Researcher: We have a 69-residue minibinder against the S-adenosylmethionine decarboxylase proenzyme from Veillonellaceae.

The target sequence is: MNNTLGKHLLIDFYNCRLVIAEPEELQPPIERAFEFIGETPEITSFFRTSEEMTCVALAGNTHICVHYYPVLSYAAVDLYSFSADFNLNRMMSIFKSGLKSDRIKATSVRRGDFGSIRDMRPKRKSKITTVRRMKNTGAKLKRTSTKMINILRHPKRPPNEK

The starting design is: VKVVPVELSGRFTYKSGPGAPSEEEVDRRFSAFVNEQEREHDEAIAEARAAEPDAIIDPVHRIEIDPVN

In silico complex, binder last:
């Protein structure tokens, strides 16, 4: 039984060596990400200030937003999808290559867990943390998020019901 | 409703400079590292859901990539 709707990826890319003049030039990694998951963007929007260039793209199952700060050589990438082919590894690789970054921090959060409806009353949070450390490197926690959304299509995945 | 956090963190480092592995080798090892971590995180989520079938599971997975040297 699957009580979750999708995966939310919050990725910070540091030391980005991509040189661009217009936010439209952020599209190649975004297009590769959609191609990998078998989707085509239905809405693509661009945004620009004196400090950042932003591209956001949305399909029925997925949205991807890139905030690129050229002076800081930094990009914040928000990705959300419930496509079966959507995974952290490939998204990190696609944008690492597209932004020419060599230092990355990523957070993956699963969204939309419903639990039992009869037990939806508010209660004090009890923290039980399961932390597993991989031998290759040490463990750490970090995060970042934000995005713009244009509303056009509804997801077709129903939640699990009991 | 009970909220059960399931957190996993990992850091992948690689050597840069003289004698460093190729970019392709780094990407291959990084990919293997991330896949292993995702597998372990999925297992921890499944264990938590089996133990608490009505809970809201709050899974968080964090990964860092750093060059060293």
């Amino acid at each position: 039984m699957n009580n979750t709707l999708g995966k939310h990826l919050l990725i910070d890319f540091y030391n980005c060596r991509l040189v661009i003049a217009e936010p439209e030039e952020l599209q190649p990694p975004i297009e590769r990400a959609f191609e990998f998951i078998g989707e085509t963007p239905e809405i693509t929007s661009f945004f620009r200030t004196s400090e950042e260039m932003t591209c956001v793209a949305l399909a029925g199952n997925t949205h991807i937003c890139v905030h690129y700060y050229p002076v800081l050589s930094y990009a914040a990438v928000d990705l959300y999808s419930f496509s079966a082919d959507f995974n952290l590894n490939r998204m990190m690789s696609i944008f690492k290559s597209g932004l020419k970054s060599d230092r990355i921090k990523a957070t993956s959060v699963r969204r939309g867990d419903f639990g039992s409806i009869r037990d939806m009353r508010p209660k004090r949070k009890s923290k039980i943390t399961t932390v597993r450390r991989m031998k290759n490197t040490g463990a750490k926690l970090k995060r970042t998020s934000t995005k713009m959304i244009n509303i056009l299509r509804h997801p077709k995945r129903p939640p699990n019901e009991k | 409703v009970k909220v059960v956090p399931v957190e996993l963190s990992g850091r992948f480092t690689y050597k840069s400079g003289p004698g460093a592995p190729s970019e392709e080798e780094v990407d291959r090892r990084f990919s293997a590292f991330v896949n292993e971590q995702e597998r372990e995180h999925d297992e921890a989520i499944a264990e938590a859901r089996a133990a608490e079938p009505d809970a809201i599971i709050d899974p968080v997975h964090r990964i860092e990539i750093d060059p060293v040297n």

How does it sit?

Modeller: Every structure and effect here is a prediction, with no binding measurements behind it. The binder's second strand pairs with a target strand, with residues 59, 61, 63 and 65 making backbone hydrogen bonds to target Arg110, Ser108, Ala106 and Ile104. The binder's helix lies against a target helix, Phe30 on Met92 and Ser31 and Val34 on Asn89. Binder Asp42, Arg49, Asp54 and Asp66 form salt bridges with target Arg110, Asp113, Arg118 and Arg103, respectively.

Researcher: What does I65Q do in the second strand?

Modeller: It is predicted to bind far better. Ile65 packs against target Met92 and Ile104. Glutamine gives up Met92, keeps the packing and backbone bond with Ile104, and adds a hydrogen bond to target Lys96. Its longer, flexible side chain probably reaches the lysine more easily. The pose also adjusts, bringing binder Val34 onto Met92 and binder Glu38 into a salt bridge with Arg110. This variant becomes the template, the design that further substitutions build on.

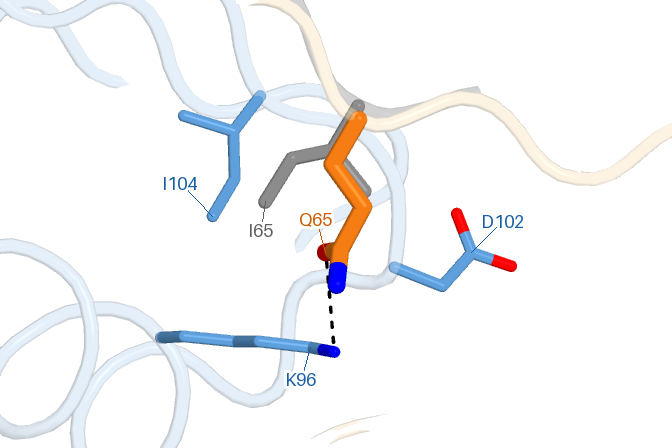
I65Q near target Lys96, Asp102 and Ile104, with the old side chain gray, the new one orange and target residues blue. In every panel, a dashed line is a polar contact in that particular model; the text follows the consensus of the predictions, so the two can differ.

Researcher: And V3M+L8I+Q65W?

Modeller: The predicted effect is strongly negative. In the first strand, position 3 stays free of the target and Ile8 picks up target Ile151. Trp65 packs against target Met92, Lys96 and Ile104 but lacks the hydrogen bond to the lysine. Binder Asp27 loses its salt bridge to Lys96, and binder Tyr14 its bond to target Asp102. The rigid ring may displace its neighbours, though the substitutions cannot be judged separately.

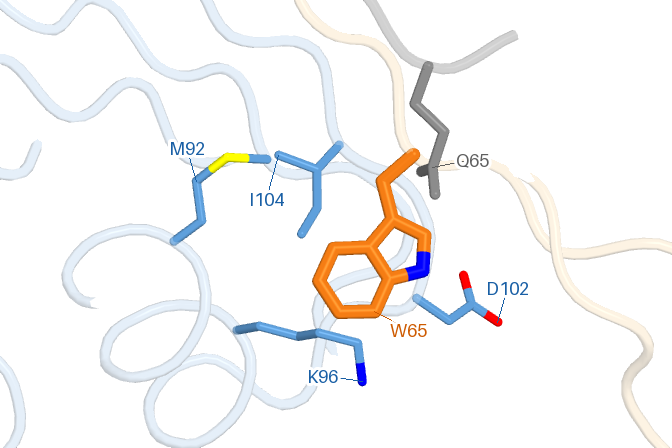
Q65W with target Met92, Lys96, Asp102 and Ile104.

Researcher: How about P59A, also in the second strand?

Modeller: That is predicted to be advantageous. Alanine keeps proline's packing and backbone bond with target Arg110, while the Glu38 salt bridge goes. The gains come in the binder's first strand, where Glu7, Ser9 and Arg11 now pair through the backbone with Leu141, Ser145 and Lys147 of the target's C-terminal stretch. Removing proline's ring may let the second strand relax, though the local contacts don't establish that. The template now carries I65Q+P59A.

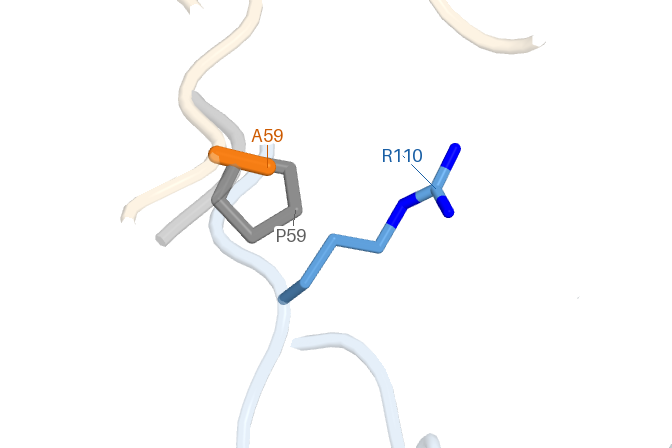
P59A beside target Arg110.

Researcher: What happens with D54T, in the loop before that strand?

Modeller: The variant is much less likely to bind, by the model. Asp54 forms a salt bridge with target Arg118, and both packs against target Ser116 and bonds to its backbone. With threonine, no reliable placement emerges. A negative charge next to Arg118 probably helps secure this loop.

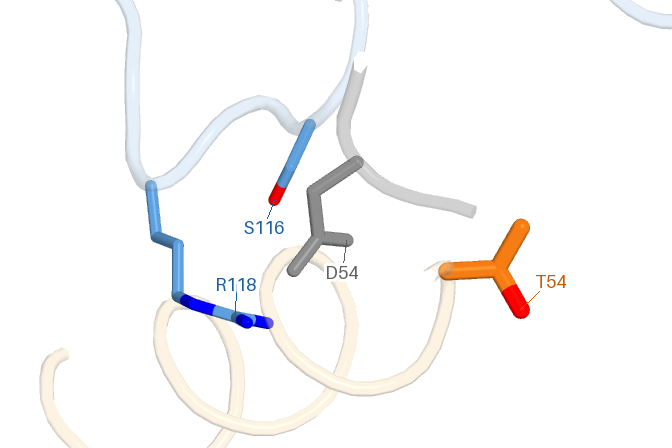
D54T laid onto the template's pose, with target Ser116 and Arg118.

Researcher: What about H41F in the helix?

Modeller: It is expected to be a weaker binder. His41 only grazes target Arg110, whereas phenylalanine packs against it. But the binder moves, and its first strand loses bonds to target Leu141 and Lys147 and packing on Ile149. The added local contact apparently fails to make up for that.

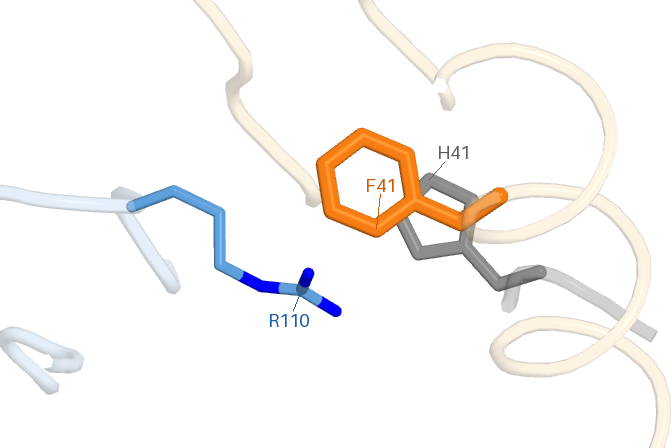
H41F beside target Arg110.

Researcher: And Q37R, a turn earlier?

Modeller: This one is predicted to bind worse. Gln37 brushes target Ser145, while arginine finds no lasting partner, and the first strand's pairing with Leu141, Ser145 and Lys147 goes. That target stretch is rich in lysine and arginine, so extra positive charge may be unwelcome.

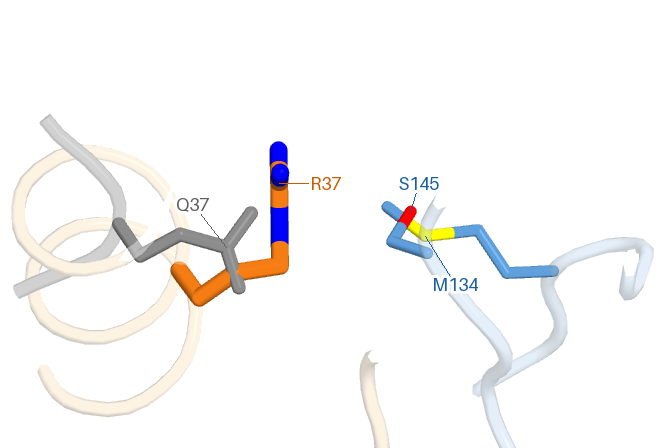
Q37R with target Met134 and Ser145.

Researcher: What does L8P do in the first strand?

Modeller: It is predicted to be severely damaging. Leu8 has only a glancing contact with target Arg143, yet with proline the model cannot settle on a complex. Proline has no backbone NH and restricts the chain's angles, so it probably distorts the strand between Glu7 and Ser9, both of which bond to the target.

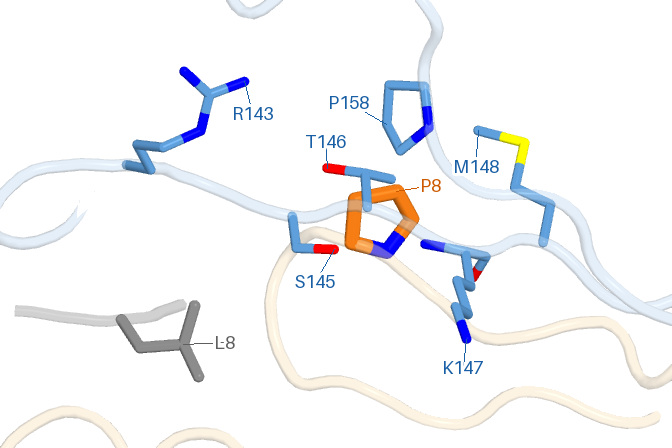
L8P laid onto the template's pose, with target residues including Arg143, Ser145 and Lys147.

Researcher: How does R11I+S31D+R49S fare?

Modeller: It is expected to be a far weaker binder, with no dependable pose. In the template, first-strand Arg11 pairs with the backbone of target Lys147. In the helix, Ser31 hydrogen-bonds to target Asn89 and Arg49 bridges to target Asp113. Serine cannot replace that charge pair, but any of the substitutions could contribute.

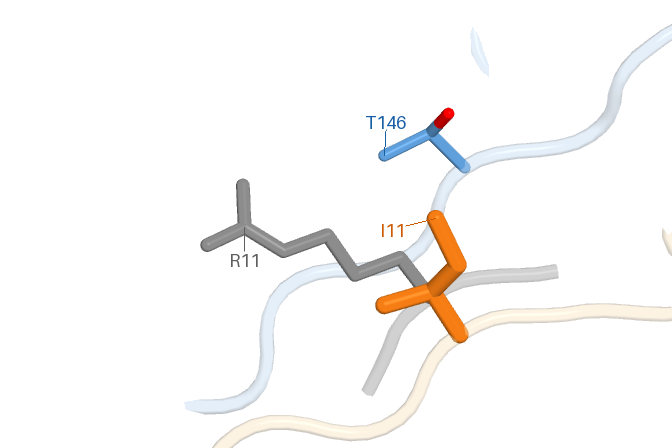
R11I laid onto the template's pose, near target Thr146.

Researcher: And E38T in the helix?

Modeller: That is predicted to be tolerated, with essentially no change. In this template Glu38 just skims target Asn87, Leu88 and Asn89, and threonine makes no persistent contact. Binder Glu7 loses its bond to target Leu141 at no evident cost. The template keeps glutamate.

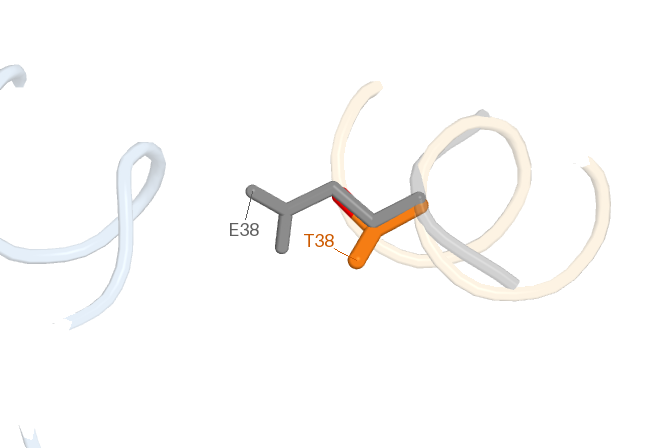
E38T, with no target residue close enough to be drawn.

Researcher: What about R29L, earlier in the helix?

Modeller: The predicted effect is negative, and large. Arg29 packs against target Ile149, and with leucine the binder's position becomes uncertain. Leucine would seem a natural partner for isoleucine, so this contact doesn't explain the result. Arginine's reach or charge may matter to the binder itself.

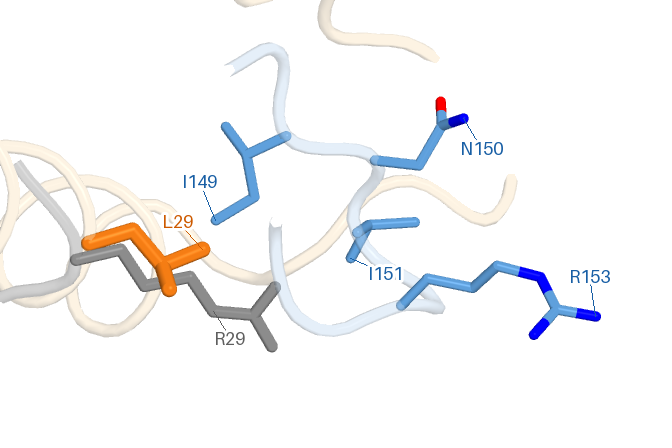
R29L laid onto the template's pose, with target Ile149, Asn150, Ile151 and Arg153.

Researcher: What does S9Q do in the first strand?

Modeller: The variant is less likely to bind, by the model. Ser9 packs against target Thr144 and pairs with the backbone of Ser145, and glutamine does neither. Binder Pro5 gains target Thr130, but binder Arg11 and Thr13 lose their bonds to target Lys147 and Ile149. A small side chain may let these strands lie closer together.

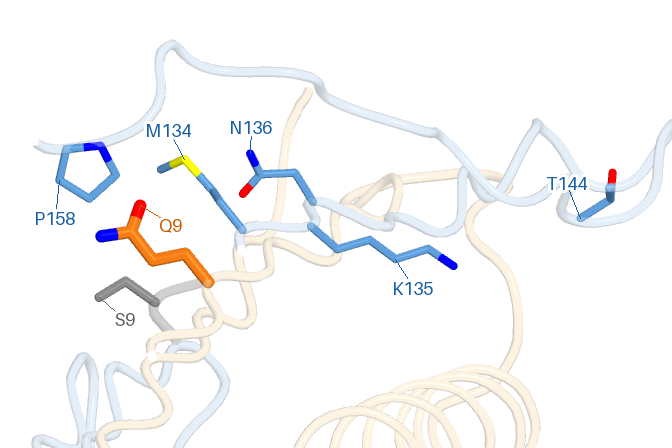
S9Q with target residues including Met134, Asn136 and Thr144.

Researcher: And R49N by itself?

Modeller: It is predicted to bind far worse. Arg49 reaches from the helix to form a salt bridge with target Asp113. Asparagine is shorter and neutral, and no convincing complex results. With nothing else changed, this suggests the charge pair is an important anchor.

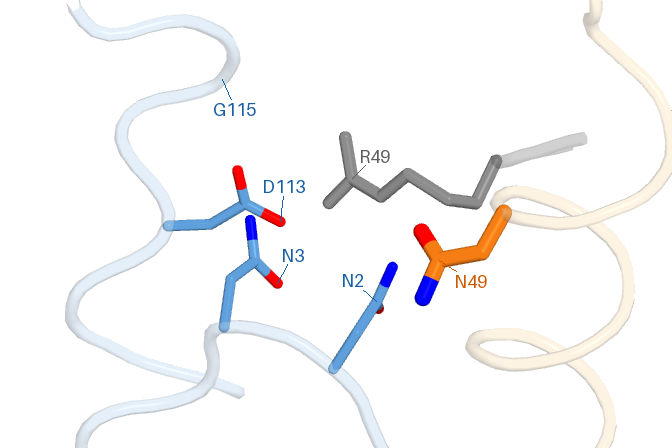
R49N laid onto the template's pose, with target Asn2, Asn3, Asp113 and Gly115.

Researcher: How about R29W+D54S+A59N?

Modeller: The combination is predicted to be very damaging, and the model finds no pose it trusts. It replaces the binder residues that meet target Ile149, Arg118 and Arg110. Serine, like threonine, removes the charge at 54, and positions 29 and 54 have each proved sensitive alone. We therefore learn little about asparagine at 59.

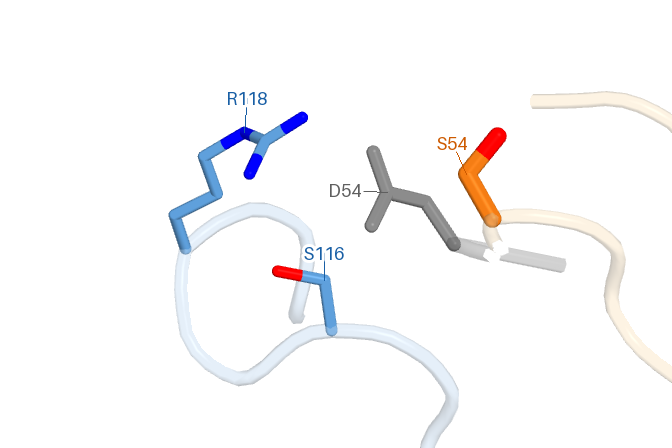
D54S laid onto the template's pose, with target Ser116 and Arg118.

Researcher: What does D42E do in the helix?

Modeller: The predicted effect is negative. Both acids form a salt bridge with target Arg110, although the pose changes. The contacts offer no clear explanation; perhaps glutamate's extra methylene keeps the bridge at a less favorable spacing.

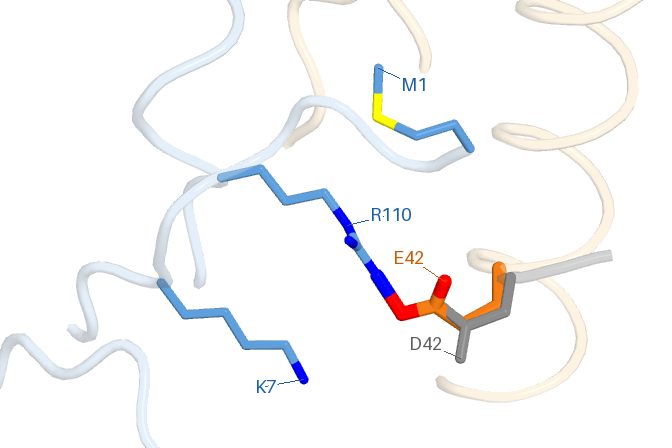
D42E with target Met1, Lys7 and Arg110.

Researcher: And V6Y in the first strand?

Modeller: It is expected to be a much weaker binder. Val6 packs against target Leu141, whereas tyrosine holds no regular contact. The strand also loses its bonds to Leu141 and Lys147, and binder Phe12 leaves target Ile149. The large ring probably doesn't fit where valine does.

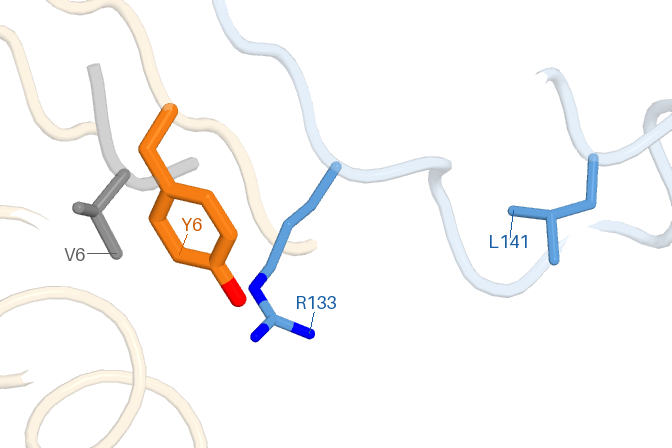
V6Y with target Arg133 and Leu141.

Researcher: What about R49Y+I56K+H61I?

Modeller: That variant is predicted to bind worse. Tyr49 lacks the bridge to target Asp113 and only brushes Asn3. In the second strand, Lys56 gives up isoleucine's packing on target Phe114 and grazes Asp113, while Ile61 keeps the backbone bond to target Ser108 and adds packing there. The first strand's pairing with Leu141, Ser145 and Lys147 goes too. A pose survives without Arg49 here, though which substitution allows that is unclear.

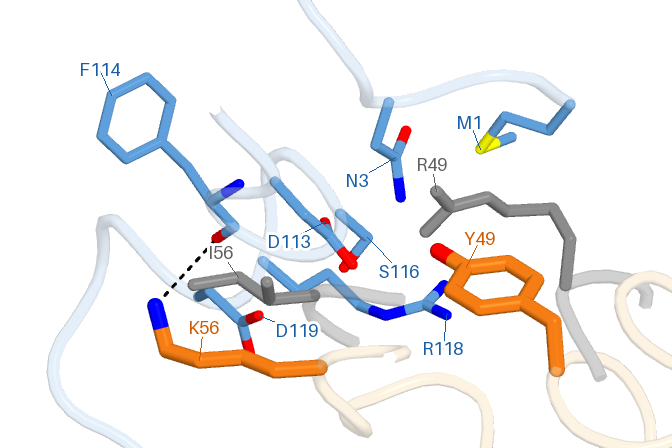
R49Y and I56K with target residues including Asn3, Asp113 and Phe114.

Researcher: How does V1Q+N35D+Q65M fare?

Modeller: It is more likely to bind, by the model. Val1 hardly reaches target Asp119, whereas Gln1 hydrogen-bonds to the backbone of target Phe114. In the helix, Asp35 keeps asparagine's hydrogen bond to target Asn89. Met65 trades the hydrogen bond to target Lys96 for packing against it, and keeps its contacts with Ile104. No single substitution can take the credit. The gain comes despite lost first-strand bonds to target Leu141, Lys147 and Ile149, so that pairing seems dispensable. This becomes the template.

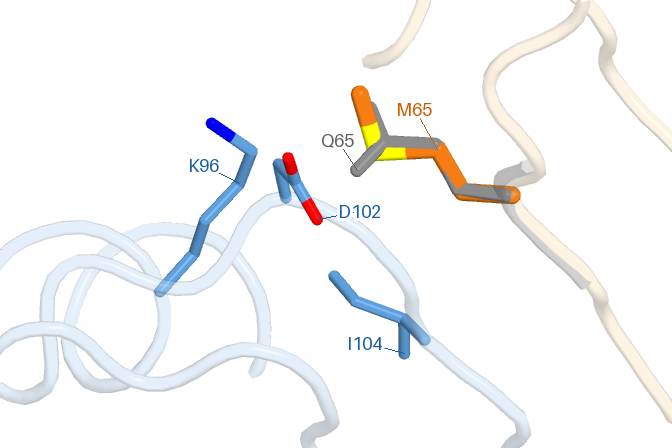
Q65M with target Lys96, Asp102 and Ile104.

Researcher: And E47L in the helix?

Modeller: It is predicted to be tolerated, binding about as well as the template. Neither side chain stays in contact with the target. Binder Asp54 loses its salt bridge to target Arg118 without an evident penalty, so that bridge may not be the whole reason aspartate matters. The template is unchanged.

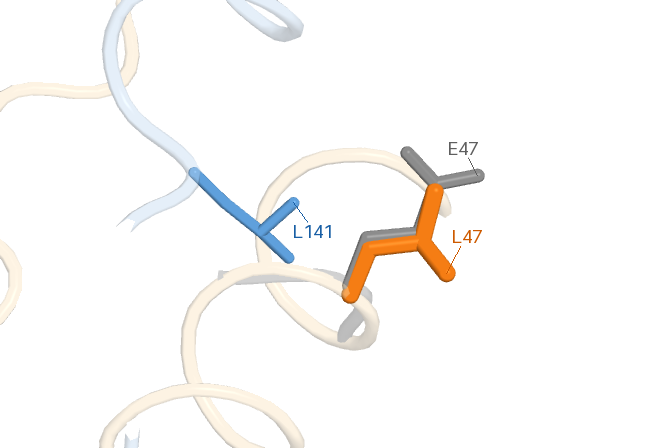
E47L near target Leu141.

Researcher: Which design comes out best overall?

Modeller: The one carrying V1Q+N35D+P59A+I65M. It has a confidently modelled interface and is predicted to bind far better than the start.

Its sequence is: QKVVPVELSGRFTYKSGPGAPSEEEVDRRFSAFVDEQEREHDEAIAEARAAEPDAIIDAVHRIEMDPVN

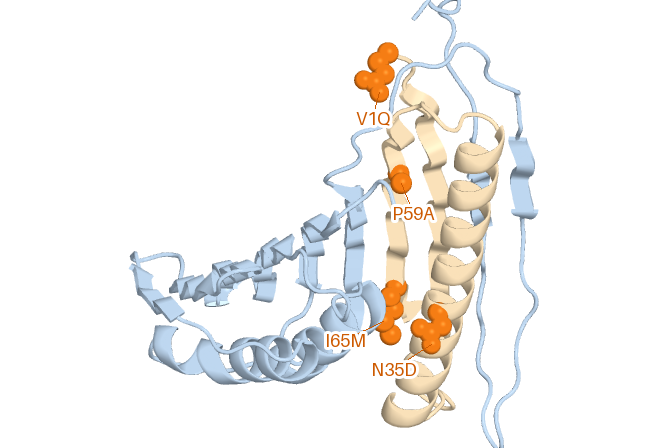
The final complex, with the target pale blue, the binder pale orange and side chains that differ from the start as orange spheres.

Researcher: So what does this target want from a binder?

Modeller: The predictions favor a binder strand paired with target Ile104 through Arg110, with alanine over proline at binder position 59. At 65 they favor a long, flexible side chain reaching target Lys96: glutamine, or methionine in the combination tried. The binder's helix supplies hydrophobic Phe30 and Val34 against target Met92, and polar Ser31 and Asp35 for Asn89. Binder Ile56 covers target Phe114, and Gln1 bonds to its backbone.

They also favor keeping binder Arg49 opposite target Asp113, Asp54 by Arg118, the shorter acid Asp42 at Arg110, and Arg29, whose role is unexplained. Binder Asp27 and Asp66 add charge pairs with target Lys96 and Arg103. Positions 38 and 47 accept the changes tried. The things to avoid are proline at 8, larger side chains at 6 and 9, arginine at 37, phenylalanine at 41 and possibly tryptophan at 65, since extra packing in one spot can cost contacts elsewhere.